User: The target is a YlbF family regulator from Planctomycetota, a bacterial phylum. Its sequence: MATKQEIMDAATKLGKLIADNPVGQKLEDAIKKLESDLDAQRAMNDYQRVIQALSEKEAAGQPIEVEEKQKLQTLQNAVMHNLTLQQFQIAQMDYLDLMREVDQVVSAQSTGQQAVSDAAQPAPAASPLINPNMM
The binder is a 65-residue minibinder. Its starting sequence: SEKRIRLLKKIAKINLIMLYSPAFIAYLLSDDPGNEKGKERLKEFKERAEEVSRRFAEFLSFFLP

Co-folded model of the target and the binder:
């Protein structure tokens, strides 16, 4: 009979393994680079701002002009070609893949508890930026 | 610390945008006028991306100074 403390000790060990794993280290490195790269931060901030504004227009039922779509695509290209943001994207995808696999293993071993275990339940995590099945 | 909290919020926003923006752009470029099903799918995808981003930030809270 496993105790709650034994479960928590195993979770702690798992957390340390994930942090020390090359995927975890790659993510930490990408975050450190992003924190010190003002051009990458600016490109991402501009992209975030336009996406937010257009999302609000879409929610309000207002038409989005061709020029606004073109601006968004231009900003997307700038983000996609920024090396610091590319490193972050790759590291993010690899991390989300690892966590999805961990969740699958944990769920398989602890059947009957899967519905309350939610450590890595994201539909978009294992995919490239655009996945036809996510729509 | 407030500096750490601001960093975690920034990372969560970046994670969310990296996950959400391709679907939003694909939706905006679709040919389907009256996109009600597309709007519902986009809303559902955004909600799931927000949850993923929140859990991502919670994980980082153990490892960032």
């Amino acid at each position: 009979m496993a105790t709650k403390q034994e479960i928590m000790d195993a979770a702690t060990k798992l957390g340390k393994l994930i942090a020390d794993n090359p995927v975890g280290q790659k993510l930490e490195d990408a975050i450190k680079k992003l924190e010190s790269d003002l051009d990458a931060q600016r490109a991402m901030n501009d992209y975030q701002r336009v996406i937010q504004a257009l999302s609000e227009k879409e929610a309000a039922g207002q038409p989005i002009e061709v020029e606004e779509k073109q601006k968004l695509q231009t900003l997307q290209n700038a983000v996609m070609h920024n090396l610091t943001l590319q490193q972050f994207q790759i590291a993010q995808m690899d991390y989300l893949d690892l966590m999805r696999e961990v969740d699958q293993v944990v769920s398989a071993q602890s059947t009957g508890q899967q519905a309350v275990s939610d450590a890595a339940q994201p539909a978009p995590a294992a995919s490239p930026l655009i996945n036809p099945n996510m729509m | 610390s407030e500096k750490r909290i601001r960093l975690l919020k920034k990372i969560a926003k970046i994670n969310l945008i990296m996950l959400y923006s391709p679907a939003f752009i694909a939706y905006l470029l679709s040919d389907d006028p009256g996109n009600e099903k597309g709007k519902e799918r986009l809303k559902e995808f955004k909600e799931r991306a927000e949850e993923v981003s929140r859990r991502f930030a919670e994980f980082l809270s153990f490892f960032l100074p």
How does the starting design sit?

Reply: Its two helices lie on a largely helical face of the target. In helix 1, I11, I14, I17, M18, F24, I25 and L28 pack on greasy target residues such as M44, F88, V79, L72 and I64. Among them, N15 hydrogen-bonds to target Q92, S21 to target Y47 and Y27 to target E58. In helix 2, F56, F59 and F63 reach target L27, Y95, L96 and A19. The structures are modelled, and every gain, loss or null result discussed here is likewise a computed estimate, not a measurement. Whether any of these designs really binds is unknown.

User: Does predicted binding survive I11V, P22L, F45M and R55F intact?

Reply: No, it weakens greatly in the prediction. I11, in helix 1, packs on target F88; the other three have no steady target contact. The mutant gets no trustworthy pose, so its new contacts can't be read. I11V is a mild, still greasy replacement, and the old contacts don't explain so large a drop.

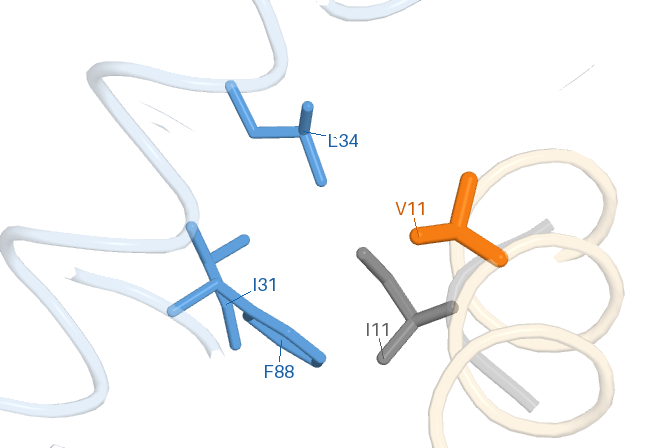
I11V near target I31, L34 and F88, with the old side chain gray, the new one orange and the target blue. These views use one predicted model apiece and draw its polar contacts as dashes; the text counts only contacts that most of the models share.

User: The baseline is still the starting design, then. Does the S21H, P22E, R55F, F56M mutant bind more tightly than it, by prediction?

Reply: No; predicted binding is far weaker. S21 hydrogen-bonds to target Y47 and packs there and on I51, while F56 packs on target L27, Y95 and L96. P22 and R55 touch nothing steadily. No reliable pose emerges. Histidine is much bulkier than serine, which may crowd position 21, but four replacements together leave the cause open.

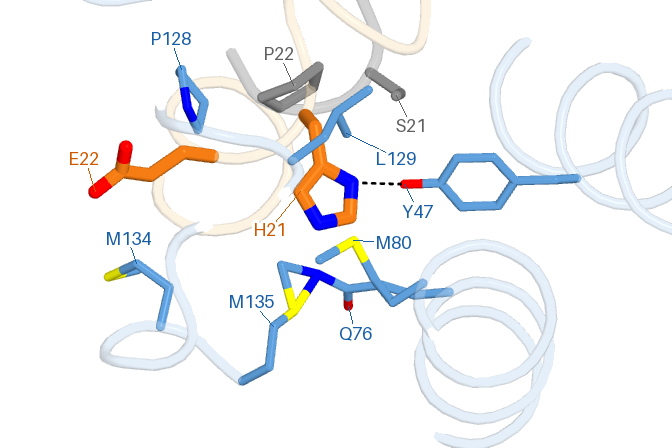
S21H and P22E, with target residues including Y47, Q76 and M80.

User: Do M18L and F56R reduce the predicted affinity?

Reply: Yes, they reduce it severely. M18 in helix 1 packs on target V79 and Q89, and F56 in helix 2 on target L27, Y95 and L96. The model can't place the mutant with any confidence. M18L stays greasy while F56R brings in a charge, but the pair doesn't show which one matters.

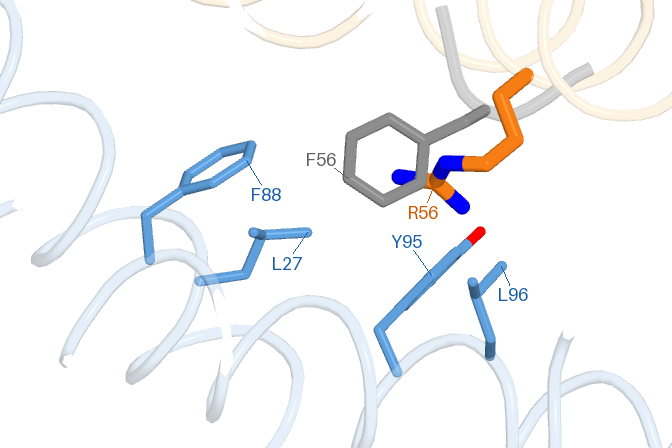
F56R beside target L27, F88, Y95 and L96.

User: Would I11E, K13L, Y27H and F59Y disrupt binding to the target?

Reply: Yes, badly, according to the prediction. In the baseline, I11 packs on target F88, K13 on Q48, and F59 on Y95, while Y27 packs on and hydrogen-bonds to E58. The mutant's pose is too uncertain to show what replaces these contacts. A likely contributor is I11E, which sets a negative charge against greasy F88.

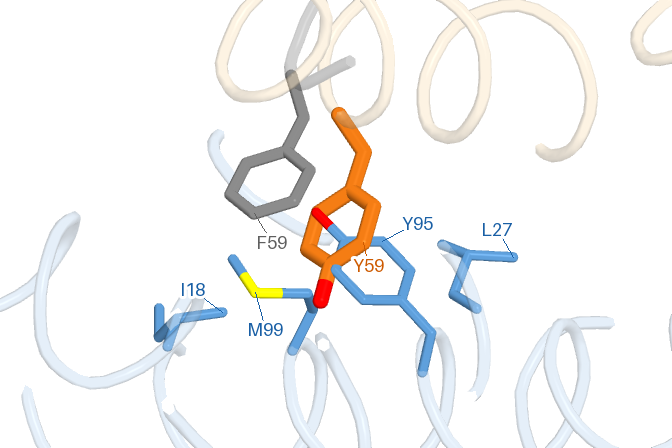
F59Y near target I18, L27, Y95 and M99.

User: Does the K43R, F59V mutant show enhanced predicted affinity over the baseline?

Reply: No, it is much diminished. Position 43 has no steady target contact before or after. V59 keeps the packing on target Y95 and adds M99, N15 now packs on Q92, and R55 forms a salt bridge with D103. Against that, the pose shifts and I14 loses target L34. These contacts don't account for the size of the loss.

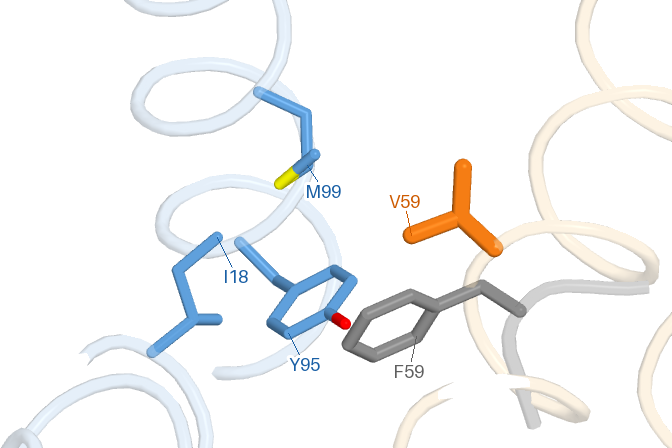
F59V beside target I18, Y95 and M99.

User: Does predicted binding survive L28E, R41K, L60M and F63Y?

Reply: No, it weakens sharply. L28, in helix 1, packs on target I64 and makes a backbone hydrogen bond to K69; F63, in helix 2, packs on A19. R41 and L60 have no steady contact. The modelled pose can't be trusted. Glutamate's charge probably suits I64 poorly, though the replacements aren't separated.

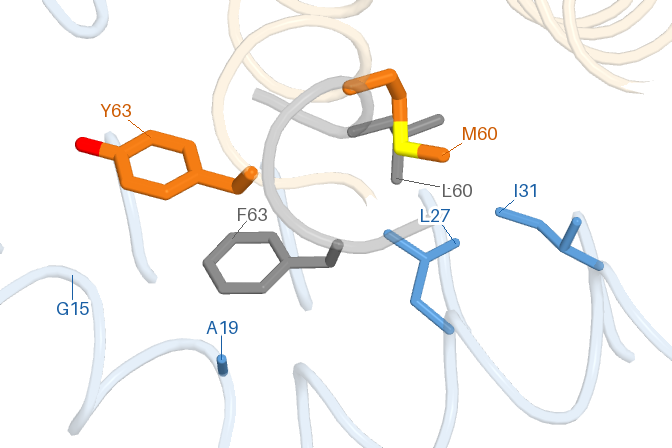
F63Y and L60M near target G15, A19, L27 and I31.

User: Does S21G alone bind more tightly than the baseline in the prediction?

Reply: Yes, more tightly, and G21 is carried into the new baseline. Serine's hydrogen bond to target Y47 goes, and glycine only grazes Y47, I51 and Q76. Nearby, K13 gains packing on target M44 and N45, and I25 on Q73. Perhaps the smaller residue lets its neighbors settle closer.

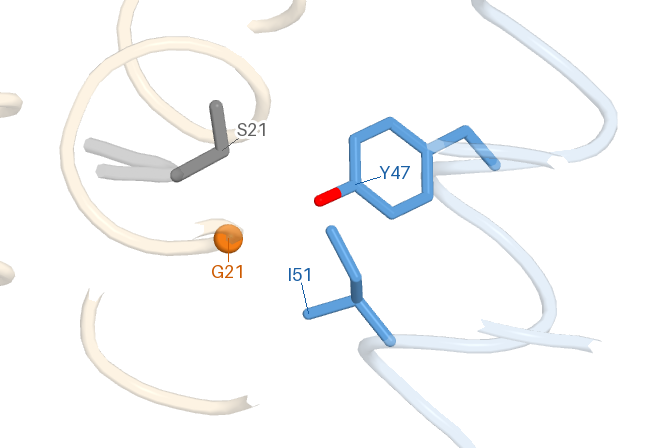
S21G beside target Y47 and I51.

User: On that baseline, do P22V, I25A, V52I and L64A reduce the predicted affinity?

Reply: Yes, by a wide margin. P22 goes from packing on target Q76 to brushing several residues, and I25's packing on L72, Q73 and Q76 shrinks to L72 alone. Position 52 still grazes Q92 and L96, and 64 touches nothing steadily. The pose shifts too. Alanine is probably too small to fill isoleucine's place, though it isn't tested alone.

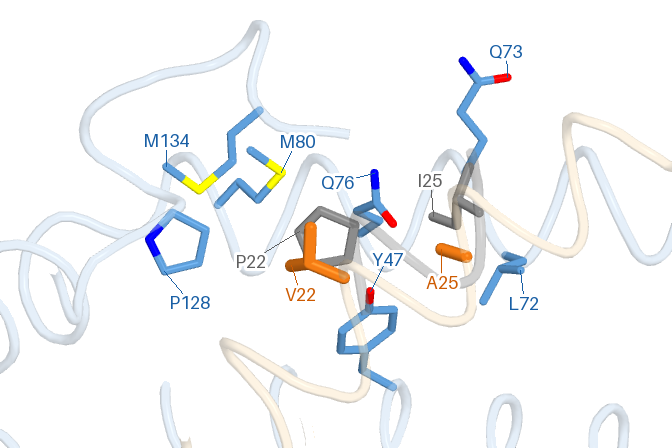
I25A and P22V, with target residues including Y47, L72, Q73 and Q76.

User: Would I14L, I17L, G21F and F24M disrupt binding?

Reply: Yes, severely, by prediction. I14 packs on target residues including M44 and F88, I17 on a group including M44, Y47 and I51, and F24 on L54, S55, E58 and L72. G21 only skims the surface. No dependable pose is found. Large phenylalanine in glycine's place is a plausible culprit, since the other three replacements stay greasy.

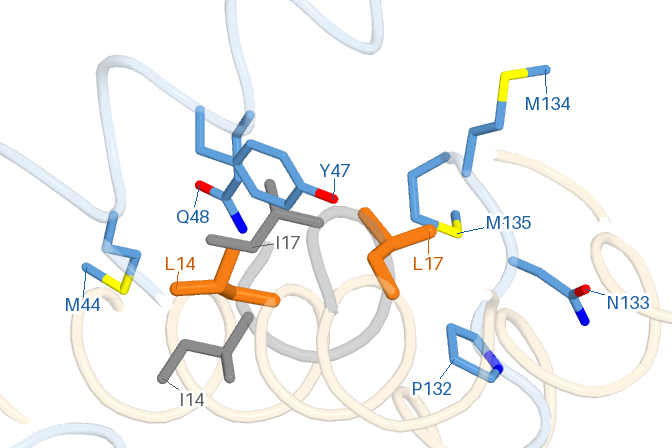
I14L and I17L, with target residues including M44, Y47 and Q48.

User: Does the I17T, M18F, Y20H, R55Q mutant show enhanced predicted affinity?

Reply: No, it is comparable. T17 keeps target Y47 and V79 and hydrogen-bonds to Q48, but loses M44 and I51. F18 trades V79 for L85. H20 loses tyrosine's hydrogen bond to S55, while Q55 gains one to R100, where arginine had put two positive charges close together. Gains and losses may simply offset. The baseline stays.

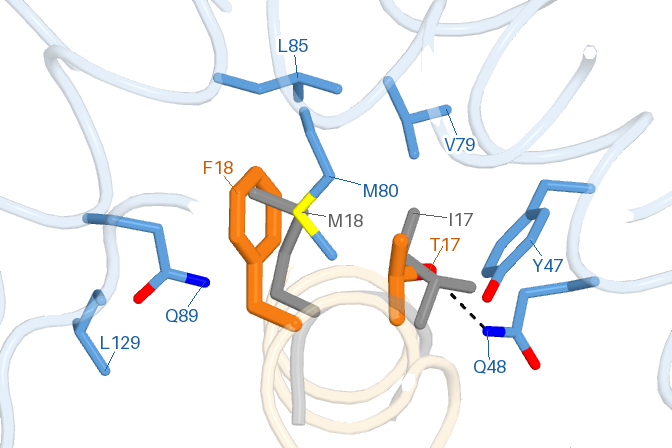
I17T and M18F, with target residues including Y47, Q48, V79 and Q89.

User: Does predicted binding survive M18N, L28W, V52L and L64V intact?

Reply: No, it weakens greatly. N18 hydrogen-bonds to target Q89 but gives up V79 and M80. W28 keeps I64 and the backbone bond to K69 and adds packing on E58 and K69; L52 now packs on L96. V64 makes no steady contact. I14 also loses target L34. Polar asparagine may suit the greasy surroundings of position 18 poorly, but the group hides its share.

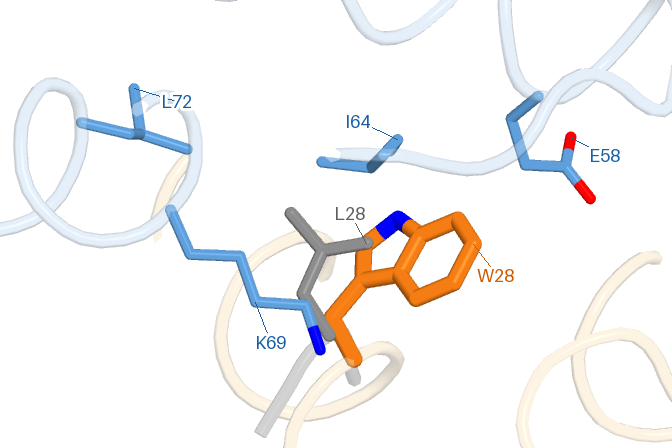
L28W beside target E58, I64, K69 and L72.

User: Does the R48E, F59V, L60I, F63L mutant bind more tightly than the baseline, by prediction?

Reply: Yes, more tightly, and all four replacements join G21 in the baseline. L63 now packs on target I18, A19, G24, L27, E28 and Y95, where F63 had no steady contact. V59 keeps Y95 and M99, loses L96 and adds a backbone hydrogen bond to Y95. I60 grazes L27, I31 and Y95, and E48 packs on L129. Leucine's smaller size may fit better at 63, but credit belongs to the group.

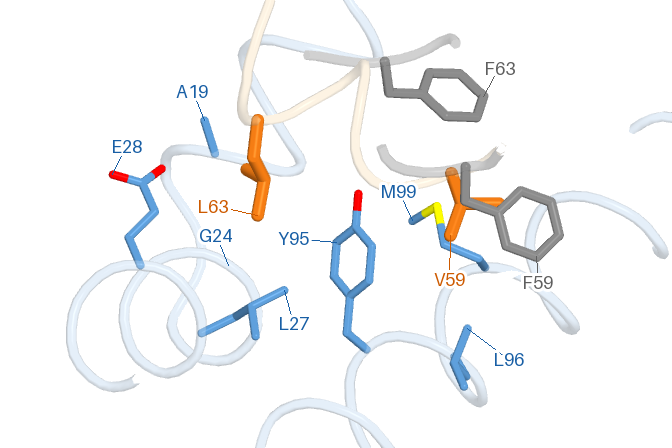
F63L and F59V, with target residues including A19, L27, Y95 and M99.

User: Do I14V, G21S, F56H and L63H reduce the predicted affinity?

Reply: Yes, drastically. The baseline has I14 on target L34, M44, L85 and F88, F56 on L27, Q92, Y95 and L96, and L63 in its broad patch around L27 and Y95. G21 makes only light contact. The mutant has no credible pose. Polar histidine probably fits the mostly greasy patch at 63 badly, though nothing isolates it.

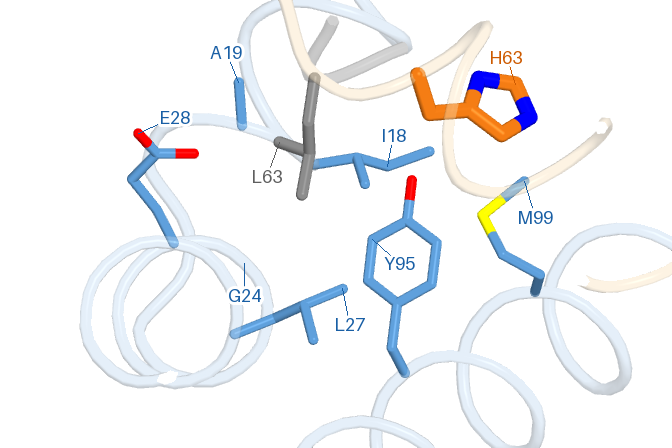
L63H, with target residues including I18, A19, L27 and Y95.

User: Would L7M, I25R, E48H and F62M disrupt binding?

Reply: Yes, strongly, in the prediction. R25 still packs on target L72, Q73 and Q76. M7 keeps I31 but loses E35, H48 swaps L129 for a light touch on P124, and M62 barely meets G15 after losing I18 and M99. Arginine's charge may sit uneasily beside L72 even with its contacts kept, but all four changes are confounded.

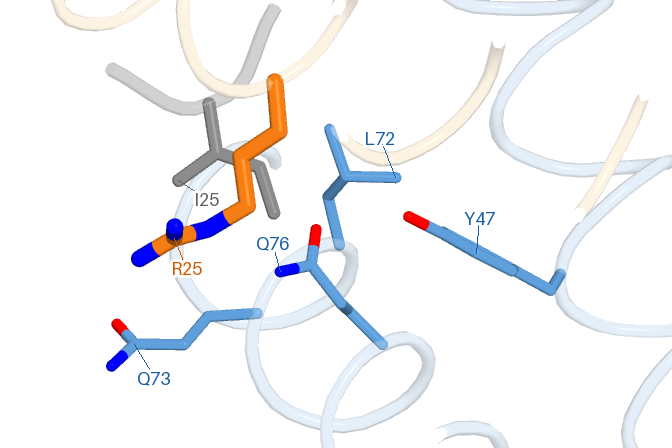
I25R beside target Y47, L72, Q73 and Q76.

User: Does the I17F, F56R mutant show enhanced predicted affinity?

Reply: Yes, enhanced, and both replacements enter the baseline. Locally they lose contacts: F17 keeps target Q48 and I51 but not M44, Y47 or V79, and R56 keeps only L96. The pose shifts, though, and I11 gains I31, M18 gains M44 and V59 gains L96. Those gains may compensate. F56R sat in a losing pair earlier, so its effect seems to depend on its surroundings.

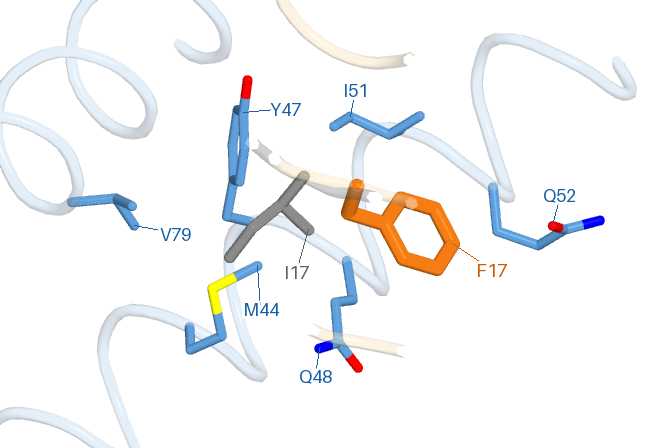
I17F, with target residues including M44, Y47, Q48 and I51.

User: Does predicted binding survive K43R alone?

Reply: Yes, essentially intact, though no better, so the baseline stands. Residue 43, in helix 2, has no steady target contact as lysine or arginine. Both carry a positive charge, which fits the lack of change.

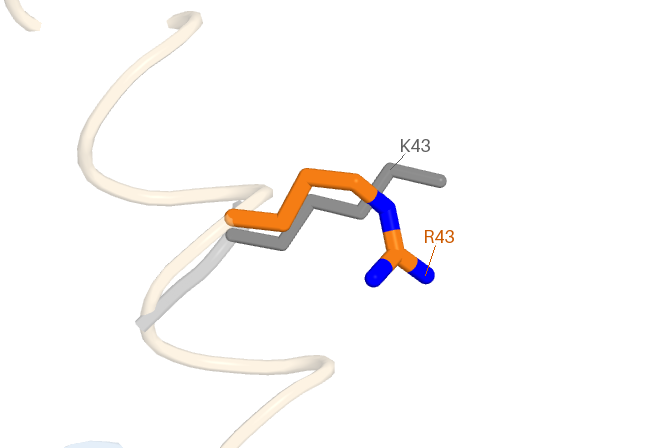
K43R, with no target residue close enough to be drawn.

User: Do I14V, R55T, V59Q and I60Y bind more tightly than the baseline?

Reply: No; predicted binding is weaker. V14 keeps target M44 and adds F88, and Y60 keeps L27, Q92 and Y95 while adding I31 and a hydrogen bond to Q92. Q59 keeps its backbone bond to Y95 and its packing on L96 but loses M99. Position 55 touches nothing steadily, and Y20 loses its bond to S55. Glutamine's polarity may be a poor match for M99, but the blame can't be assigned.

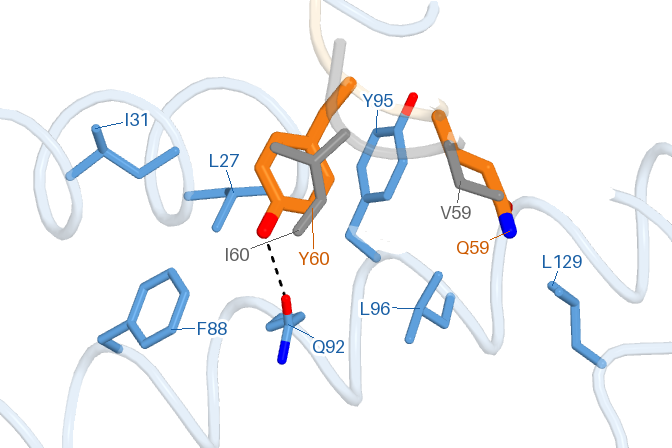
I60Y and V59Q, with target residues including L27, Q92, Y95 and L96.

User: Does I25M alone reduce the predicted affinity?

Reply: No, it leaves it about as it is. M25 still packs on target L72 but exchanges Q76 for Q73, and Y20 loses its hydrogen bond to S55. Both side chains are greasy and fairly large, which probably explains the tolerance. The baseline is unchanged.

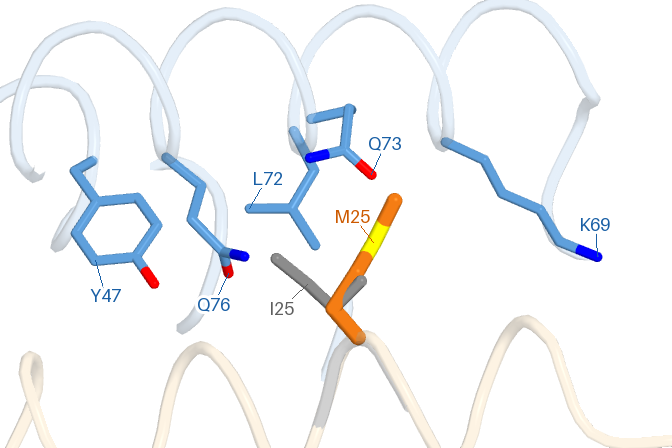
I25M, with target residues including L72, Q73 and Q76.

User: Which design is the overall best, then?

Reply: The baseline that gained I17F and F56R. It also carries S21G, R48E, F59V, L60I and F63L, and is predicted to be far better than the start. Its sequence: SEKRIRLLKKIAKINLFMLYGPAFIAYLLSDDPGNEKGKERLKEFKEEAEEVSRRRAEVISFLLP

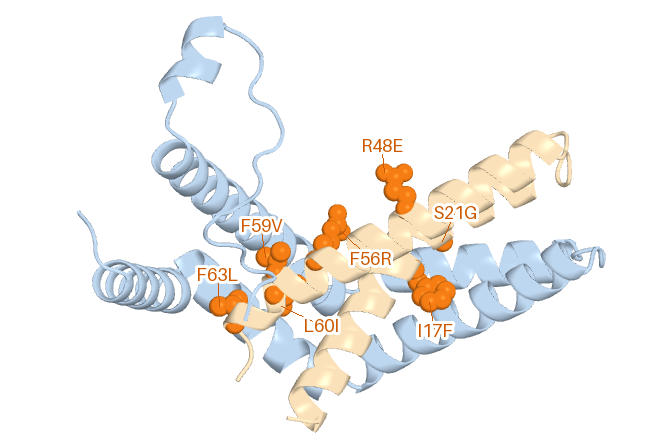
The whole final complex, target pale blue and binder pale orange, with side chains that differ from the start as orange spheres.

User: What does this target want from a binder?

Reply: The predictions favor a greasy stripe along helix 1: I11, I14, M18, F24, I25 and L28, facing target F88, M44, V79, L72 and I64. Position 25 accepts methionine on its own; alanine and arginine there appear only in losing groups. Position 21 favors glycine, the clearest lesson because S21G is tested alone, and larger residues there all fall in losing groups.

In helix 2, aliphatic side chains at 59, 60 and 63 suit target L27, Y95 and M99. Leucine at 63 arrives in a winning group, tyrosine and histidine in losing ones. Valine at 59 and arginine at 56 each appear in both a losing and a winning mutant, so their value depends on context. Polar partners are useful at the edges: N15 with target Q92, Y20 with S55, Y27 with E58. The bond from Y20 seems dispensable, since I25M loses it at no predicted cost.

What to avoid, with less certainty because these changes came in groups: charge at 11 or 28, bulk at 21, and polar side chains at 63.